Biochemist: The target is a DUF4440 domain-containing protein from Bacteroidota, possibly just one domain of it, and the binder is a 112-residue nanobody.

Target sequence: MNKKNYFHIATAFIALSLFSVACSSPAPEEAAVPEAMQEPIAATPDMAAIKAEIQALEIAWAAADNAGDVAALLAFYTDDAVSMGGDSPMAVGKAAIQKEIEASMASRPAGTTVKYEVLDVFGNENTVTEVGKTTRMDASGKVISSGKYMAVWEKRDGKYLCVADISNNDSKEN

Starting nanobody: EVQLVESGGGLVQAGGSLRLSCVASGITIDKAILAWYRQPPGNERDWVATIVETDTFYADSVKGRFTVSRDNAKNTLYLQMNSLEPEDTATYYCWDWYRDIWGQGTLVTVSS

Modelled complex:
């Protein structure tokens, strides 16, 4: 555990100050709404910044995919992740996901590359649902197919990791 | 042993510039996902910038003022900070995503 990444622990302490009843305050707080116990109101998430963070990860994911780097690809997933490819059974956990990655690479035509583009993100800084676009190109850079995916990211120990993803091609051919 | 060591922090007046460095040892950074984060006093650590391959990404609060780059030959990540504002006061950290390794940080104080 990295001591510098205790973000999620620090937020718990702030909640205790929000439920105190301020007897010295005139009027609005004591009459309007009891604030006996509320979760701290999180700052509105900066979804543009989150989208940029996820896009950076997708650029790296594509680079790892294009390099055939199985270890780098697995590093994006949590140990308990679920991956749901279009033409295969659900893969649960890194061992099953590794087998699916290796099978996909073995069937890939030589010289093809992939690009992942984040179209939108939803959620908050701790749990992000991503909708994205896949583009596949041949060795000349010509687009040969496209697809889409949804990925769920969780921030675990300060690091976004994919806990689930699903994808399929836009057309039925290869 | 893998280490990241930041340097270049200090006291600067608003409107000034600083360049932070993060020297990596024990790894090569050419294929790393590298980021800068900052922790303002009394606040959580905020994302600042990320570099992947040749692509760079920035938080809106620093876009146009900060530039992340790296020199693979020197195994060093940089953050060029221009037009500094008091709100940029923070401890700045570099981070390697794959290895989940942080530097120890370098303090930047921007006076008004």
């Amino acid at each position: 555990m990295n001591k510098k990444n205790y973000f999620h622990i620090a937020t718990a302490f702030i909640a205790l100050s929000l439920f105190s009843v301020a007897c010295s305050s005139p009027a609005p707080e004591e009459a309007a709404v009891p604030e006996a116990m509320q979760e701290p109101i999180a700052a509105t998430p900066d979804m543009a910044a989150i989208k940029a963070e996820i896009q950076a990860l997708e650029i790296a994911w594509a680079a790892a995919d294009n390099a055939g780097d199985v270890a780098a690809l697995l590093a994006f997933y949590t140990d308990d992740a679920v991956s749901m490819g279009g033409d295969s059974p659900m893969a649960v956990g890194k061992a099953a996901i590794q087998k699916e990655i290796e099978a996909s690479m073995a069937s890939r035509p030589a010289g093809t590359t992939v690009k992942y583009e984040v179209l939108d993100v939803f959620g908050n800084e701790n749990t992000v649902t991503e909708v994205g676009k896949t583009t596949r190109m041949d060795a000349s850079g010509k687009v040969i197919s496209s697809g889409k995916y949804m990925a769920v990211w969780e921030k675990r120990d300060g690091k976004y990791l994919c806990v689930a993803d699903i994808s399929n091609n836009d057309s039925k051919e290869n | 042993e893998v280490q990241l060591v930041e340097s270049g922090g200090g006291l600067v007046q608003a409107g000034g510039s600083l360049r932070l460095s993060c020297v990596a040892s024990g790894i090569t950074i050419d294929k790393a996902i590298l980021a800068w984060y900052r922790q303002p006093p009394g606040n959580e650590r905020d994302w600042v910038a990320t570099i992947v391959e040749t692509d760079t990404f920035y938080a809106d609060s620093v876009k146009g003022r900060f530039t992340v780059s790296r020199d693979n030959a020197k195994n060093t990540l940089y953050l060029q900070m221009n037009s500094l504002e008091p709100e940029d006061t923070a401890t700045y950290y570099c981070w390697d995503w794959y290895r989940d390794i942080w530097g120890q940080g370098t303090l930047v104080t921007v006076s008004s």

Where does it sit?

Structural biologist: On an alanine-rich helical face spanning target residues A48 to A64, joined by A72, A75 and F76 and a strand carrying K159 and L161. Nanobody numbering is sequential, not by an antibody scheme. Every structure and every effect on binding here comes from computation, not experiment. Each round alters the incumbent, the best design so far, and is judged against it.

Biochemist: Is binding lower or higher after F57R, in the nanobody's CDR2?

Structural biologist: Much lower, by prediction. The phenylalanine lies against the target's Q55, A56 and I59, whereas the arginine variant finds no reliable placement. A flexible, charged side chain probably suits that largely nonpolar patch poorly.

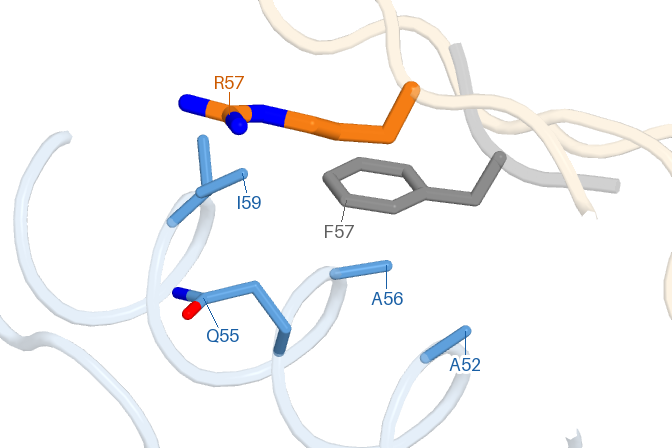
F57R beside target residues Q55, A56 and I59, with the old side chain gray, the new one orange and the target blue. Throughout, dashed lines are the polar contacts of just the one model drawn; the description keeps to bonds found in a majority of the models.

Biochemist: Suppose we introduce Y98V in CDR3. What happens?

Structural biologist: Predicted binding decreases. Tyrosine covers the target's A72, A75 and F76, but valine reaches only A72. The nanobody shifts, and its I33, W47 and V52 each lose a contact. Its Y37 gains a hydrogen bond to target E53, and its D100 a salt bridge to target K159, evidently without making up the difference.

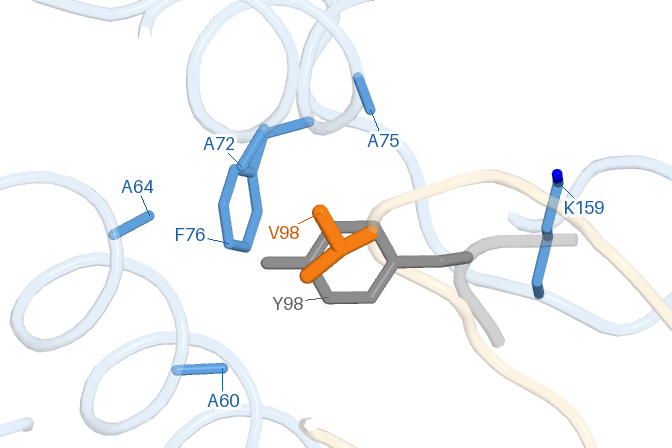
Y98V with the target's A72, A75 and F76.

Biochemist: Does T50F in CDR2 cost us anything?

Structural biologist: Yes, the model loses binding. Threonine rests on target A56, and phenylalanine adds L57. But the pose moves, separating the nanobody's I33, W47 and V52 from target F76, A49 and A56, respectively. The ring seems too bulky to fit without disturbing its neighbours.

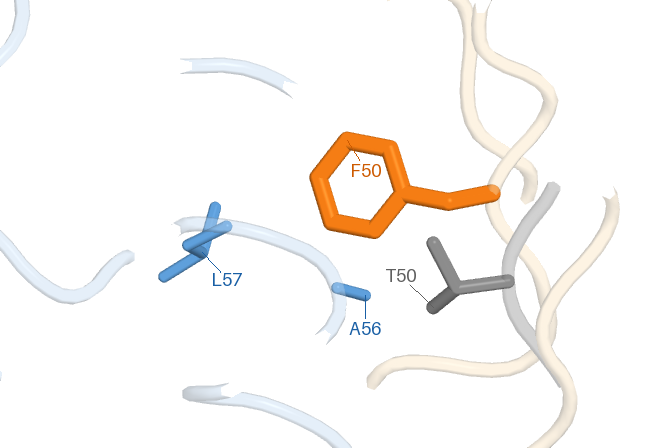
T50F with the target's A56 and L57.

Biochemist: Does binding get worse or better with W97D, in CDR3?

Structural biologist: Far worse, the prediction says. The tryptophan nestles among the target's L57, A75, F76, K159 and L161, and its backbone hydrogen-bonds to K159. With aspartate, no convincing complex emerges. Presumably a small carboxylate cannot replace so much hydrophobic surface, even with a lysine nearby.

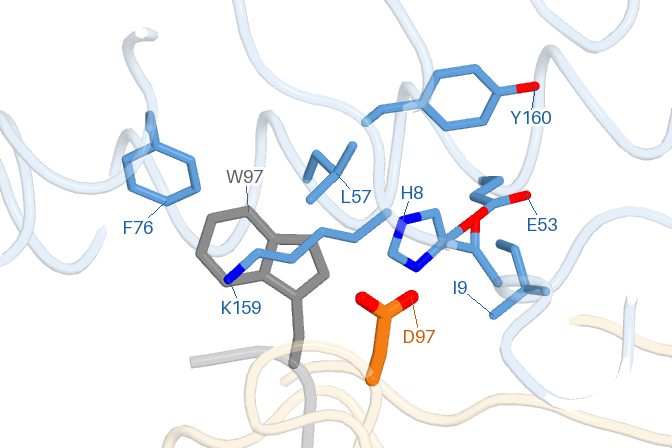
W97D with target residues including L57, F76 and K159.

Biochemist: Is binding lower or higher after Y98R?

Structural biologist: Predicted to be far lower. The tyrosine's packing on target A72, A75 and F76 gives way to an uncertain pose. I infer that arginine is a poor substitute for an aromatic ring there.

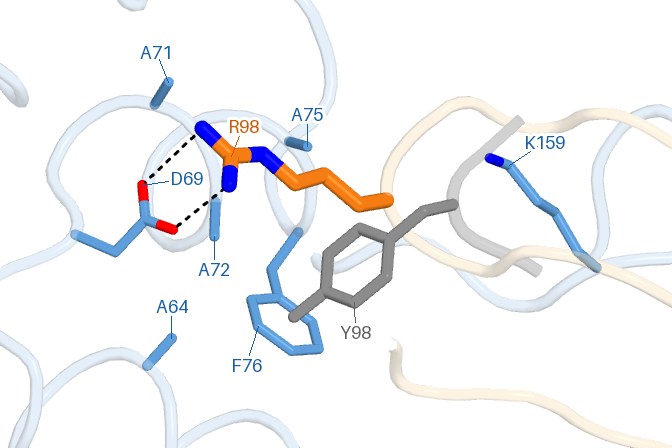
Y98R with the target's D69, A72, A75 and F76.

Biochemist: And if we introduce Y98I?

Structural biologist: Computed binding decreases sharply, again without a dependable pose. Isoleucine is hydrophobic, so that property alone appears insufficient. Spanning target A72, A75 and F76 may take a broad, flat side chain.

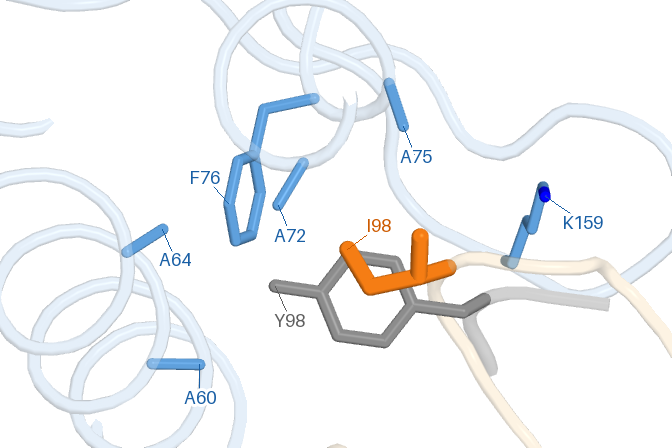
Y98I with the target's A72, A75 and F76.

Biochemist: Does F57W cost us anything?

Structural biologist: Yes, a great deal of predicted binding. The model cannot settle on a complex, so there are no new contacts to inspect. The larger indole may not fit against target Q55, A56 and I59 as phenylalanine does.

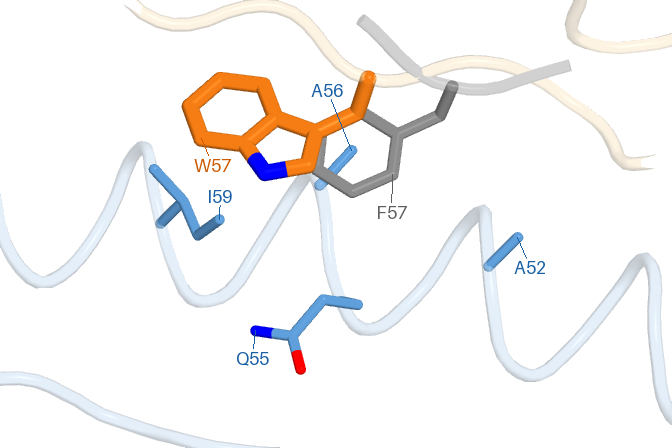
F57W with the target's Q55, A56 and I59.

Biochemist: Is I33L, in CDR1, worse or better?

Structural biologist: Better, the model suggests. Isoleucine contacts target A60 and F76, while leucine contacts L57 and A60. Moving the branch point outward may fit the helix more comfortably, though this exchange of partners does not by itself explain the gain. I33L becomes the incumbent.

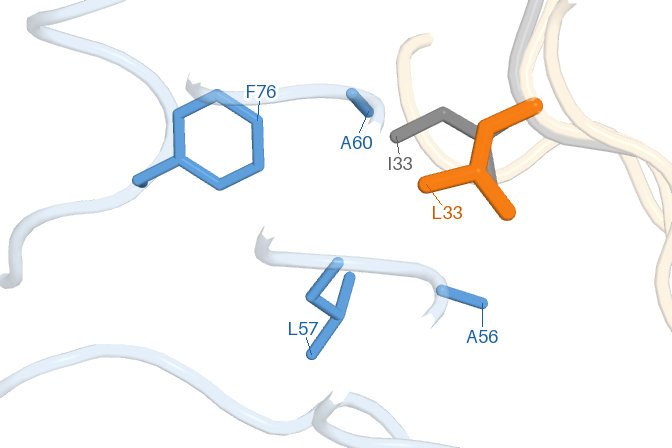
I33L with the target's L57, A60 and F76.

Biochemist: Is binding lower or higher after adding W95Q in CDR3?

Structural biologist: Higher, as modelled. Tryptophan presses on target K159, and glutamine only grazes it. The nanobody's D100 now packs against that lysine and forms a salt bridge with it, so removing the bulky ring plausibly lets the charges pair. The incumbent is now I33L/W95Q.

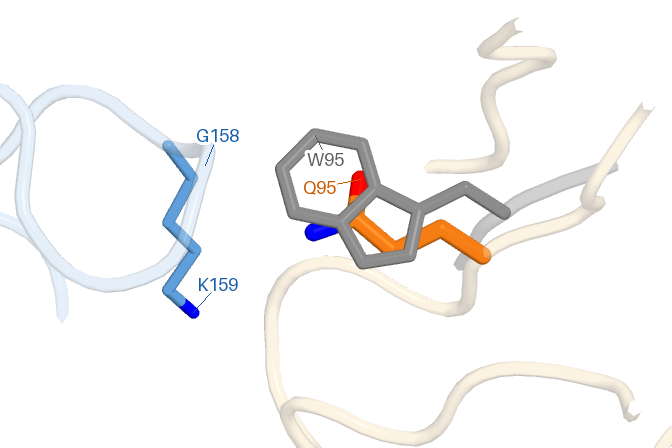
W95Q with the target's G158 and K159.

Biochemist: Say we introduce Y98F. What happens?

Structural biologist: Predicted binding stays put. Phenylalanine keeps the tyrosine's contacts with target A72, A75 and F76, suggesting that the ring does the work and the hydroxyl adds little. The incumbent retains tyrosine.

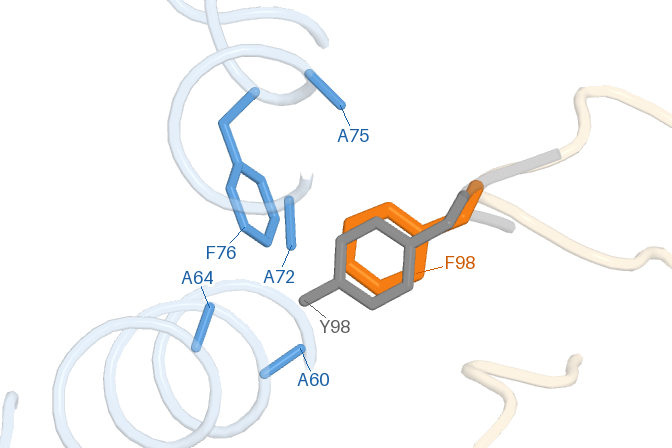
Y98F with the target's A72, A75 and F76.

Biochemist: Does A59I in CDR2 cost us anything?

Structural biologist: No cost; computed binding holds about level. Alanine has no consistent partner, and isoleucine reaches target A49. That contact may be too peripheral to matter, and the mutation is not carried forward.

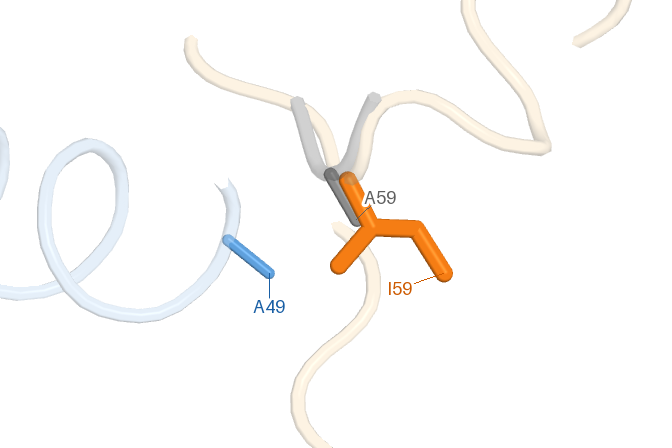
A59I with the target's A49.

Biochemist: Does binding get worse or better with V52F, also in CDR2?

Structural biologist: Better, according to the prediction. Valine touches target I59 and A60, whereas phenylalanine lies over A60 and A63, farther along the helix. Those short alanines probably leave a flat surface that a ring covers well. The incumbent becomes I33L/V52F/W95Q.

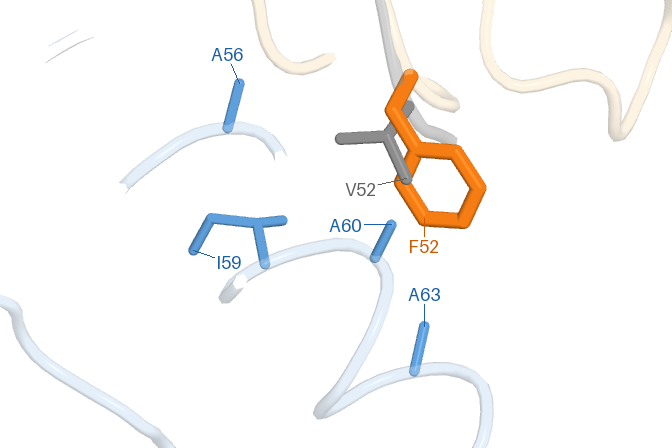
V52F with the target's I59, A60 and A63.

Biochemist: Is binding lower or higher after W97L?

Structural biologist: Much lower in the model, with no trustworthy pose. Leucine preserves hydrophobicity, but probably cannot stretch from target L57 and F76 across to K159 and L161 as the indole does.

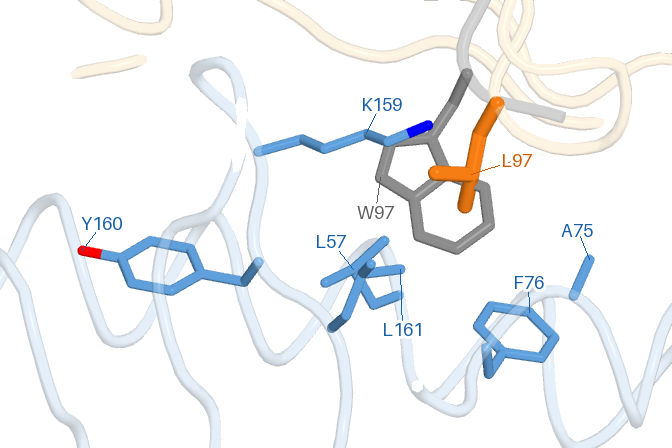
W97L with the target's L57, F76, K159 and L161.

Biochemist: What happens if we introduce W97A?

Structural biologist: Predicted binding decreases steeply, and the placement is again uncertain. Alanine could in principle keep the backbone hydrogen bond to target K159, but offers almost nothing to the surrounding hydrophobic residues. All three replacements point to a need for tryptophan's size and shape.

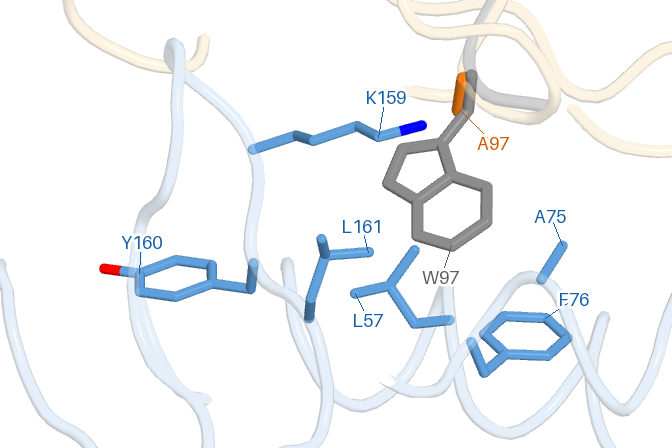
W97A, overlaid on the earlier design's pose, with the target's L57, F76, K159 and L161.

Biochemist: Does Y98R cost us anything on the current incumbent?

Structural biologist: Yes, binding is predicted to fall, though less drastically than before. Arginine forms a salt bridge with target D69 and still contacts A72, but gives up A75 and F76. The nanobody's W102 also leaves target G158. The ion pair apparently does not repay the lost packing.

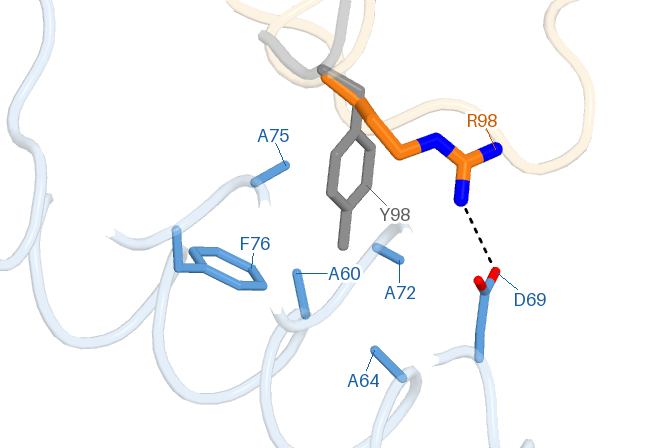
Y98R with the target's D69, A72, A75 and F76.

Biochemist: Is Y98K worse or better?

Structural biologist: Far worse, by the calculation. In place of the ring's packing, lysine merely brushes target A72, A75 and K159. The nanobody's E44 and D100 also end up near target E125 and D157, respectively. Poor coverage and repulsion between these acids may both contribute.

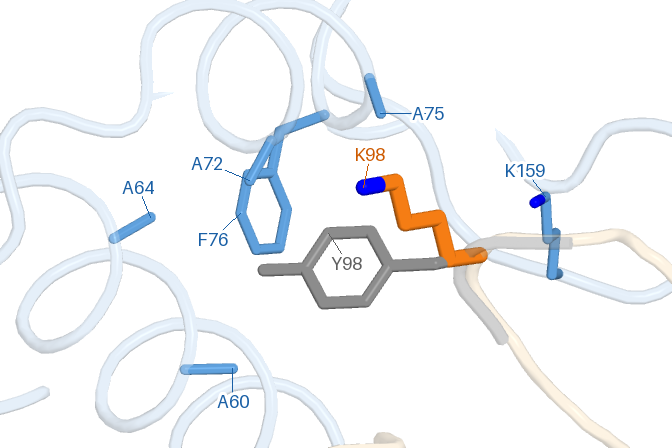
Y98K with the target's A72, A75, F76 and K159.

Biochemist: Is binding lower or higher after F57W on this background?

Structural biologist: Lower in the prediction, though this time a pose holds. Tryptophan keeps target A56 and I59 but loses Q55, and the nanobody's Y98 loses target A75. The larger ring may disturb the fit some distance away, so phenylalanine stays.

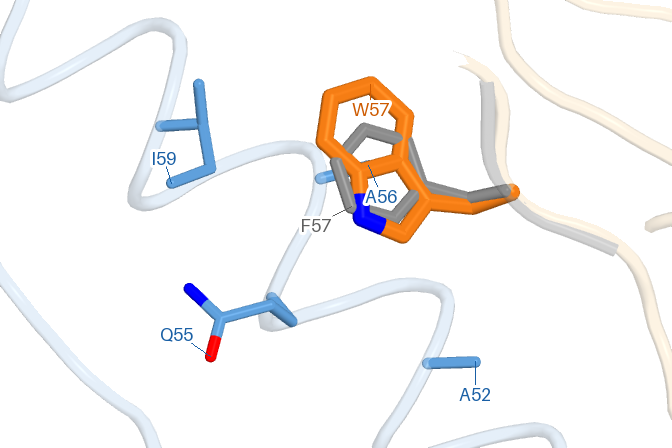
F57W with the target's Q55, A56 and I59.

Biochemist: Which design comes out best overall?

Structural biologist: I33L/V52F/W95Q. It has a confidently modelled interface and far better predicted binding than the start, though whether it really binds is unknown.

Final nanobody: EVQLVESGGGLVQAGGSLRLSCVASGITIDKALLAWYRQPPGNERDWVATIFETDTFYADSVKGRFTVSRDNAKNTLYLQMNSLEPEDTATYYCQDWYRDIWGQGTLVTVSS

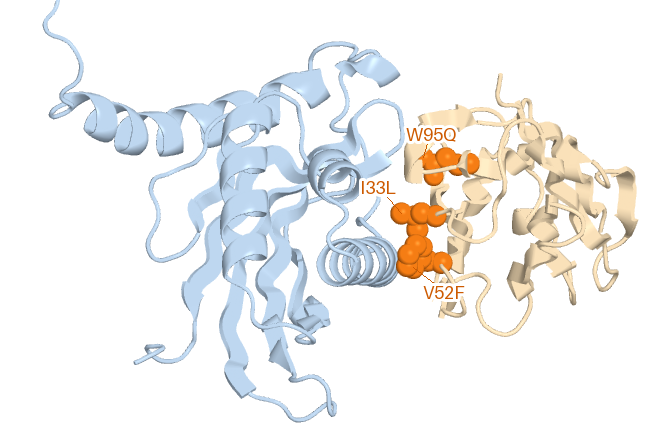
The final complex, with the target pale blue, the nanobody pale orange and the side chains changed by I33L/V52F/W95Q as orange spheres.

Biochemist: So what does this target want from a binder?

Structural biologist: The predictions favor aromatic rings of the right size on its nonpolar surfaces. In CDR3, that means tryptophan at 97, among target L57, A75, F76, K159 and L161, and tyrosine or phenylalanine at 98, over target A72, A75 and F76. Along the long helix, they favor nanobody phenylalanines at 52 and 57, leucine at 33 and the compact threonine at 50. At 95, glutamine is preferred to tryptophan, apparently letting the nanobody's D100 pair with target K159.

The nanobody's framework also takes part, although no round mutates it: W47 lies on target A49, A52 and E53, Y37 hydrogen-bonds to target E53, and W102 rests on target G158.

The predictions argue against shrinking nanobody position 97, removing the ring at 98, adding bulk at 50 or 57, and putting charge at 57, 97 or 98. An extra contact or salt bridge appears to be worth little if it comes at the expense of the packing already in place.